Side-chain swaps in a nanobody against a bacterial transmembrane protein

Target, a bacterial transmembrane protein (possibly one domain of it): MLASWPLLAPPLVQALAMVFDEFYFHRQRGLGAWERIGHPLDTMTVLACLAWILFVQPSQRAVEIYVVLAIVSCLFVTKDEFVHARRCSSAEQWLHALLFVLHPLTLASYGLMWPAIHLGDSELPSFLRATRPLTTFVVGQSVLTTAFLLYQTIYWNLLRRRSWTPMRPSPDVR

Starting nanobody, numbered sequentially along the chain: QVQLQESGGGLVQAGGSLRLSCAASGSTDNILPMGWYRQAPGKQREFVAISAAYFENYAGSVKGRFTISRDNAKNTVYLQMNSLEPEDTAVYYCNVRTGYGDYWGQGTQVTVSA

All structures and binding effects described here are model predictions, not experimental findings.

1. According to the structural model, L32Y increased binding to the target. In the binder's CDR1, Leu32 had rested against Ser59 in a target loop, and Tyr32 did the same. Nearby, binder Asn30 gained a hydrogen bond to Ser59, while binder Ala53 lost its contact with that serine. A flat aromatic ring may have seated CDR1 better against the loop than a branched aliphatic chain did. This design became the running best.

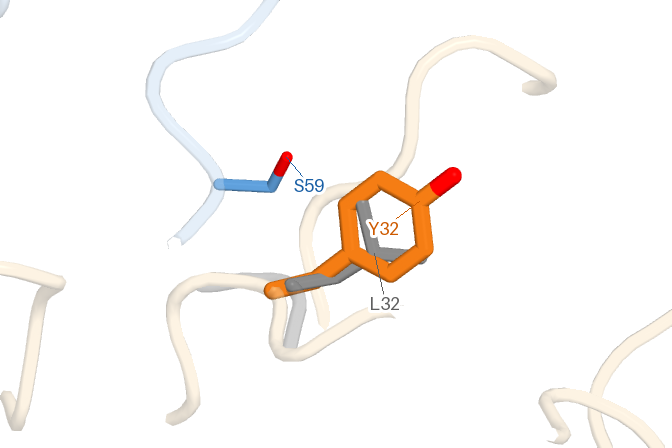
L32Y beside target Ser59, with the old side chain in gray, the new one in orange and the target's residues in blue. The close-ups each come from a single predicted structure, whose polar contacts are dashed; some don't hold up in repeat predictions, and the text doesn't count them.

2. The next swap was R97K, and the predicted call was enhanced binding. Like the arginine, Lys97 in CDR3 lay against target Leu119 and formed a salt bridge with target Glu123. Its backbone also gained a hydrogen bond to target Gln57. Lysine keeps the positive charge and long aliphatic stem but has a smaller tip, which may have fitted more easily here. The swap was carried forward with Tyr32.

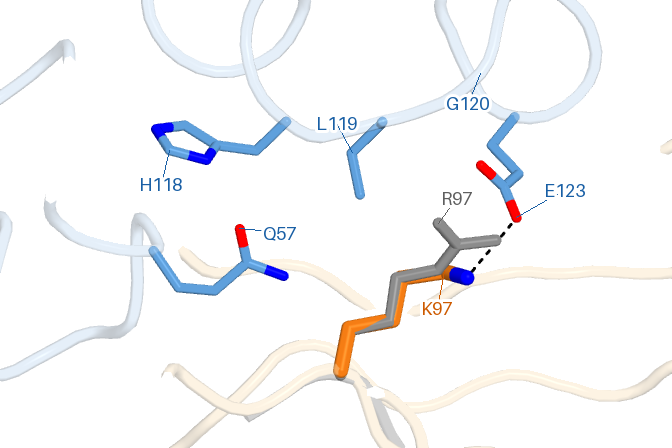
R97K with target Gln57, Leu119 and Glu123.

3. Y54F had essentially no effect on predicted binding. Tyr54 in CDR2 had touched target Val63 and Pro115 and hydrogen-bonded to the backbone of target Gly111. Phe54 kept the nonpolar contacts but lacked the hydroxyl for that bond, and binder Asn57 picked up a contact with target Leu124. The hydroxyl therefore seemed dispensable, perhaps because water could satisfy it about as well as the target did. The running best kept Tyr54.

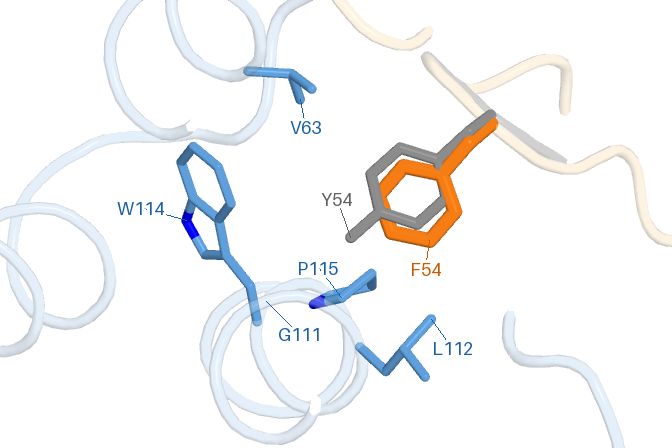
Y54F with target Val63, Gly111 and Pro115.

4. With Y32L, predicted affinity diminished versus the running best. Tyr32 had by now been reaching both Gln57 and Ser59 of the target, whereas the restored leucine reached only Ser59. The backbone hydrogen bond from binder Lys97 to Gln57 also disappeared. New contacts from binder Pro33 to target Pro58 and from binder Ala53 to Ser59 apparently did not compensate. The reversal supported the first design's result, and Tyr32 stayed.

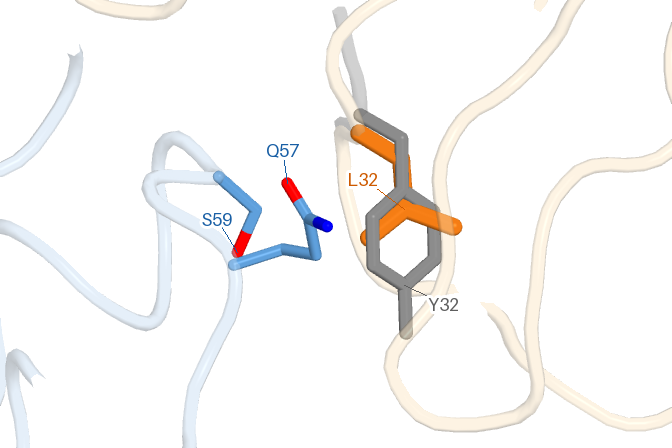
Y32L with target Gln57 and Ser59.

5. Relative to the running best, A53V/Y100T seemed to favor complex formation in the model. Ala53 in CDR2 had only grazed target Pro58, Ser59, Gln60 and Val63, while the larger Val53 settled against Pro58 and Ser59. Binder Asn30 also gained a hydrogen bond to the Gln60 backbone. Position 100 in CDR3 made no lasting target contact as either tyrosine or threonine. Valine filling a small gap was a plausible explanation, but neither swap was tested alone. Both joined Tyr32 and Lys97 in the new running best.

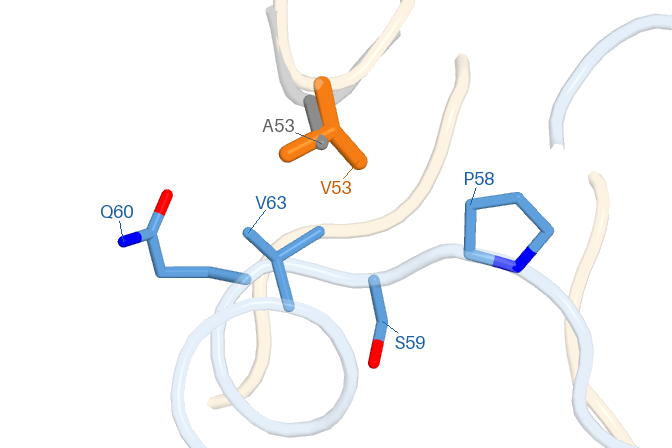
A53V with target Pro58, Ser59, Gln60 and Val63.

6. In silico, F55E lowered affinity for the target by a large margin. Phe55 in CDR2 had covered a nonpolar patch formed by target Pro115, Leu119 and Pro125, of which Glu55 reached only Pro125. Binder Ile50 also lost Leu119, and binder Val53 lost target Pro58. A carboxylate is costly to pull out of water onto such a surface, and the nearby target Glu123 may have repelled it too. Phe55 was kept.

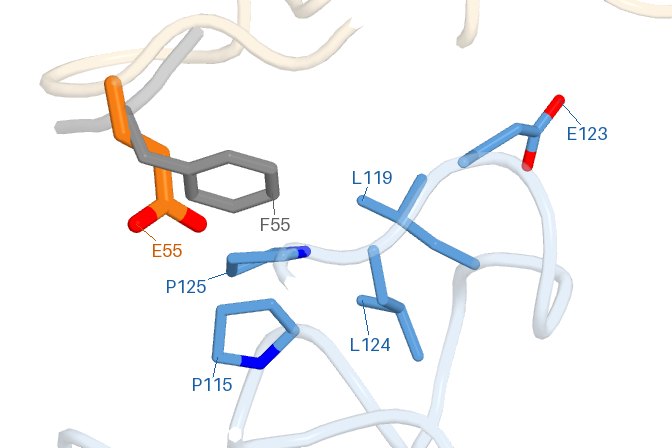
F55E with target Pro115, Leu119, Glu123 and Pro125.

7. The structural model indicated that N30G/A52G decreased binding. Asn30 in CDR1 had hydrogen-bonded to target Ser59 and to the backbone of Gln60 and Arg61, where a target helix begins, and had also leaned on Arg61. Gly30 kept none of this. Position 52 in CDR2 had no stable target contact before or after, and binder Asn57 gained contacts with target Ser122 and Leu124. Losing the asparagine's amide may have mattered, but so may the added flexibility from either glycine. The pair was dropped.

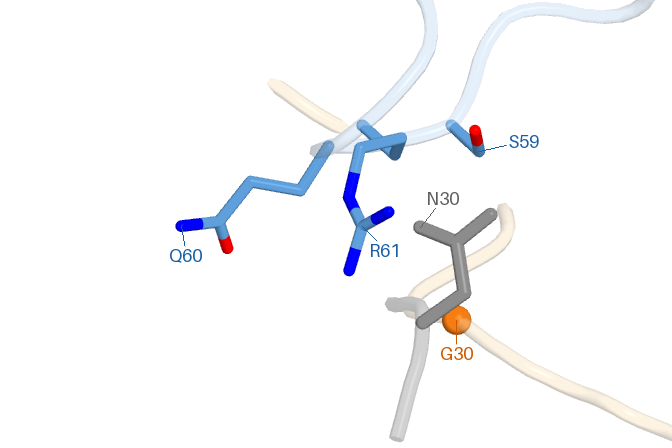
N30G with target Ser59, Gln60 and Arg61.

8. For E56D/G99D, the predicted call was no real change in binding. Position 56 in CDR2 stayed clear of the target. In CDR3, Gly99 had only brushed target Gln57, whereas Asp99 lay against it and hydrogen-bonded to its backbone. Binder Val53 traded target Pro58 for Gln60, and binder Asn57 gained a hydrogen bond to the target's Ser122 backbone. The new bonds may only have repaid the cost of shedding water from polar groups. Neither swap was kept.

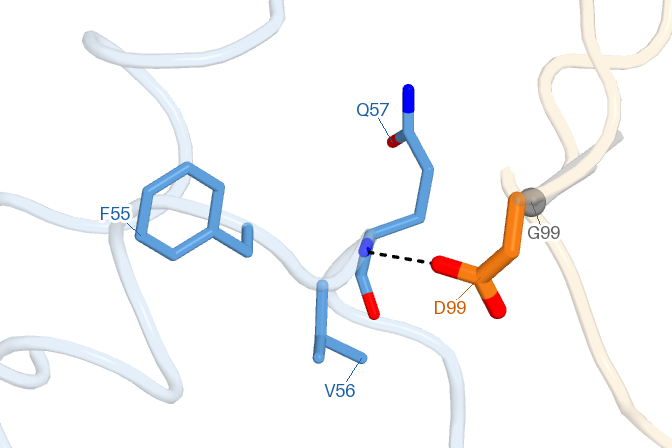
G99D with target Phe55, Val56 and Gln57.

9. K97A weakened predicted binding. Ala97 could neither form the salt bridge with target Glu123 nor reach target Leu119, and it made only a faint contact with target Gln57. Binder Val53 also slipped off target Pro58. Together with R97K, this suggested that the position needed a long, positively charged side chain, although alanine removed charge and length at once and so could not separate them. Lys97 stayed.

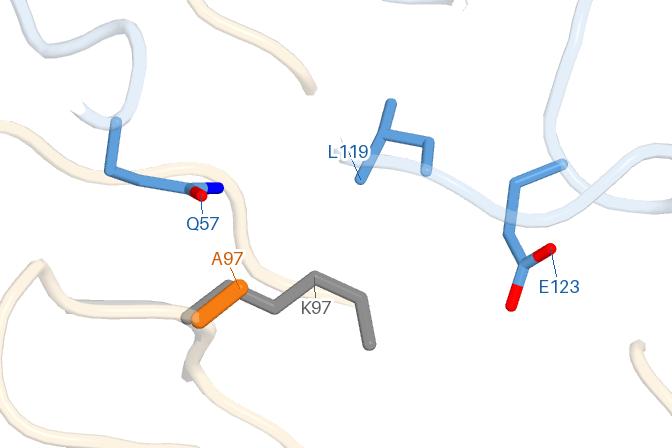
K97A with target Gln57, Leu119 and Glu123.

10. With Y32S, computed affinity fell below that of the running best. Tyr32 had rested on target Ser59, which the small Ser32 hardly reached. Binder Asn30 lost its hydrogen bonds to target Ser59, Gln60 and Arg61, although binder Val53 gained a contact with Gln60. A hydroxyl alone did not replace tyrosine, perhaps because the ring helped hold the rest of CDR1 in place. The swap was discarded.

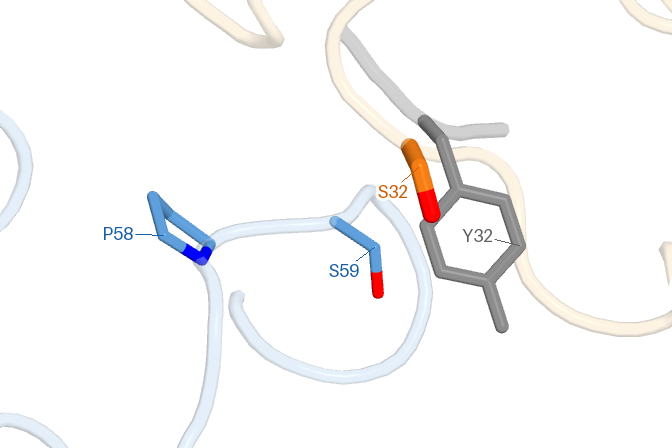
Y32S with target Pro58 and Ser59.

11. Relative to the running best, E56D alone seemed to leave modelled complex formation unaffected. Neither Glu56 nor Asp56 made a lasting contact with the target. Shortening an acidic side chain outside the interface would be expected to do little, and this result suggested that G99D had also been roughly neutral in the eighth design. The running best kept Glu56.

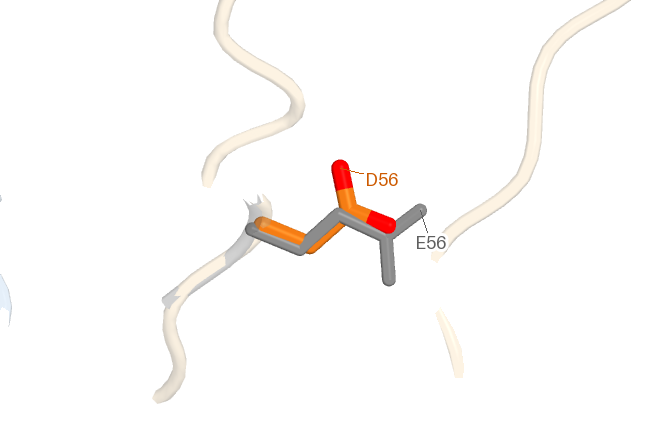
E56D, with no target residue close enough to be drawn.

12. In silico, N30G/P33A did not appreciably alter affinity. In CDR1, Gly30 gave up the asparagine's hydrogen bonds and only skimmed target Ser59, while Ala33 lost the proline's light touch on target Gln57 and Pro58. Binder Ile31 lost its backbone hydrogen bond and packing with target Gln60, and binder Val53 lost Pro58. However, binder Tyr32 now reached target Gln57, Pro58 and His118. The more flexible loop may have found another arrangement that offset the losses. The pair was not adopted.

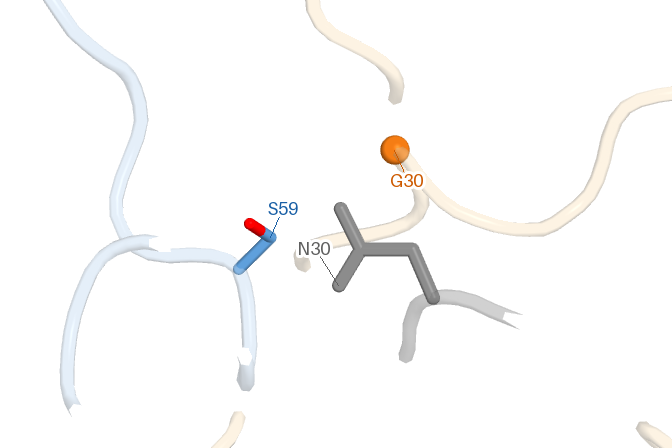
N30G beside target Ser59, with the old binder laid onto the new pose.

13. According to the structural model, Y32F left binding about the same. Phe32 sat against target Ser59 just as Tyr32 had. Since leucine and serine had both fared worse in the predictions, the useful feature at this CDR1 position appeared to be the ring rather than its hydroxyl. Tyr32 remained in the running best.

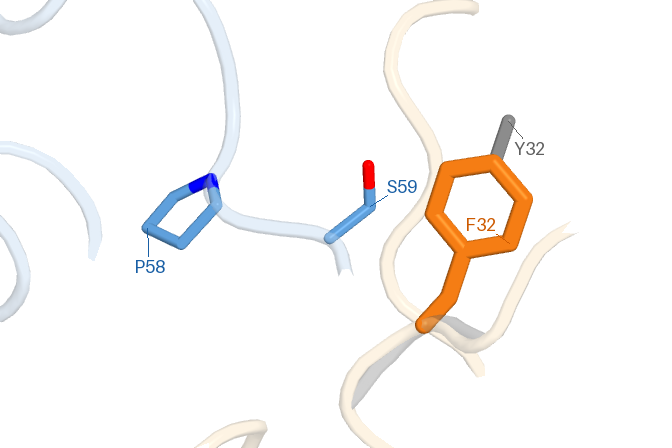
Y32F with target Pro58 and Ser59.

14. Next came N30G/T98S, for which the predicted call was reduced binding. Gly30 lost the asparagine's hold on target Ser59, Gln60 and Arg61, and binder Val53 lost target Pro58. In CDR3, Ser98 grazed target Gln57 much as Thr98 had. Unlike in the twelfth design, no new contacts arose to offset the losses. That pointed toward position 30, although a contribution from T98S could not be excluded. Both swaps were dropped.

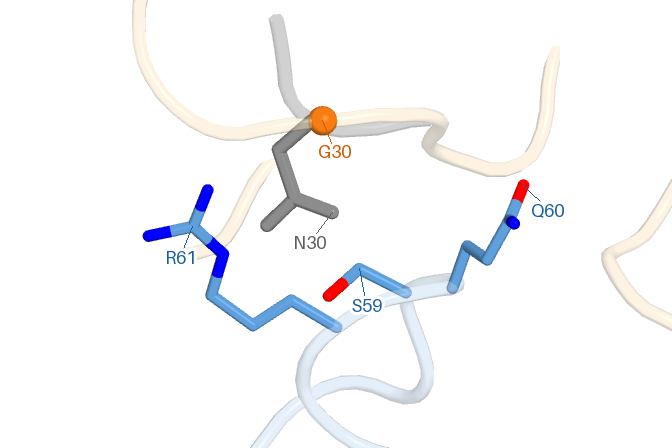
N30G with target Ser59, Gln60 and Arg61.

15. I31Y/V53W had little net effect on predicted binding. In CDR1, Tyr31 lay across target Ser59, Gln60 and Val63 but lacked the backbone hydrogen bond that Ile31 had made with Gln60. In CDR2, Trp53 left the valine's place by target Pro58 and Ser59 for the nonpolar Val63, Trp114 and Pro115. Binder Asn30 lost its hydrogen bonds, while binder Asp29 gained a contact with Ser59 and a hydrogen bond to the Gln60 backbone, and binder Tyr32 reached target Gln57. The bulky rings seemed to exchange one set of interactions for another of similar worth, and neither was kept.

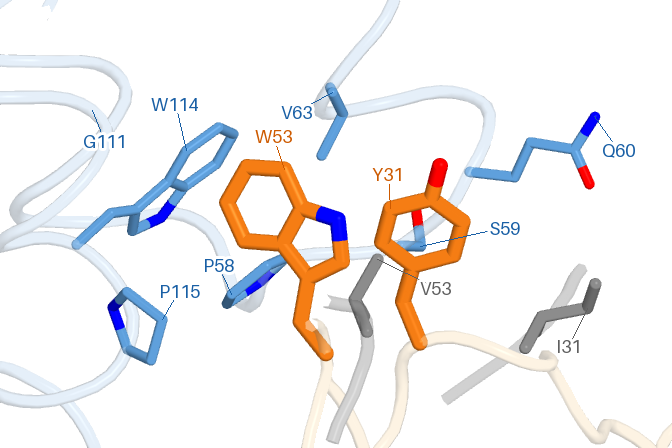
I31Y/V53W with target Ser59, Gln60, Val63, Trp114 and Pro115.

16. With Y32W, predicted affinity dropped far below that of the running best. Where Tyr32 had rested on target Ser59, Trp32 spread over Gln57, Pro58, Ser59, Pro115, His118 and Leu119. Binder Val53 gained target Gln60, and the backbone of binder Gly99 hydrogen-bonded to Gln57. Yet binder Asn30 lost its hydrogen bonds to target Ser59, Gln60 and Arg61. Other designs had lost those at less cost, so the contacts did not fully explain the size of the drop. The indole may have been too bulky to fit without strain, and Tyr32 stayed.

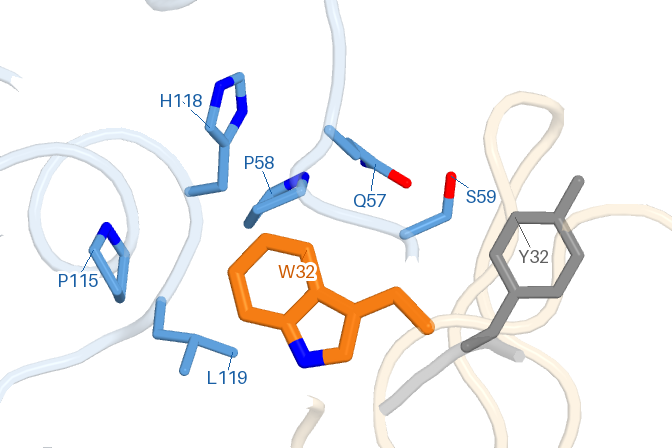
Y32W with target Gln57, Pro58, Ser59, Pro115, His118 and Leu119.

17. Relative to the running best, N30V seemed to disfavor complex formation in the model. Valine is close to asparagine in size, but its side chain cannot hydrogen-bond, and Val30 only brushed target Ser59 and Arg61. Binder Val53 again lost target Pro58. This swap isolated position 30 and suggested that its polar amide was useful when nothing else compensated. Asn30 was kept.

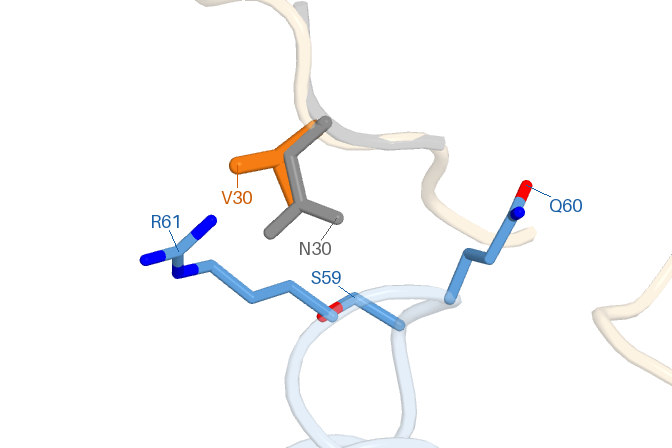
N30V with target Ser59, Gln60 and Arg61.

The best design overall was the fifth, which carried L32Y/A53V/R97K/Y100T. It was predicted to bind far better than the starting nanobody, with moderate confidence in the modelled interface.

Final nanobody: QVQLQESGGGLVQAGGSLRLSCAASGSTDNIYPMGWYRQAPGKQREFVAISAVYFENYAGSVKGRFTISRDNAKNTVYLQMNSLEPEDTAVYYCNVKTGTGDYWGQGTQVTVSA

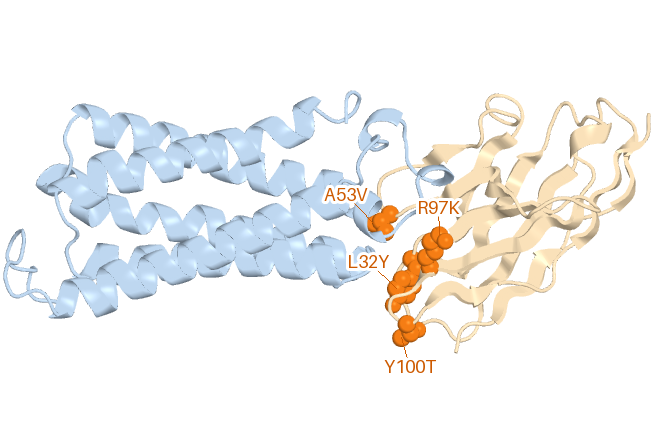
The whole final complex, with the target in pale blue, the binder in pale orange and the side chains that differ from the start as orange spheres.

Along the target's Gln57 to Arg61 stretch, the predictions favored a polar Asn30 for hydrogen bonds and a single aromatic ring, tyrosine or phenylalanine, at binder position 32. Val53 lay against target Pro58 and Ser59, though its benefit was never separated from that of Thr100. Binder Asp29 formed a salt bridge with target Arg61, and binder Ile31 paired its backbone with that of target Gln60.

On the nonpolar surface of target Val63, Pro115, Leu119 and Pro125, the predictions favored Phe55 and accepted either tyrosine or phenylalanine at binder position 54. For target Glu123, they favored a long positive side chain at binder position 97, lysine over arginine. Binder Tyr37, Phe47, Ile50 and Asn57 also contacted this region but were never varied.

The swaps to avoid, by these predictions, were above all glutamate at binder position 55 and tryptophan at 32, followed by leucine or serine at 32, alanine at 97, and valine or uncompensated glycine at 30. Extra contacts alone did not ensure better predicted binding. The model favored side chains that suited the target's local chemistry and left their neighbors' interactions intact.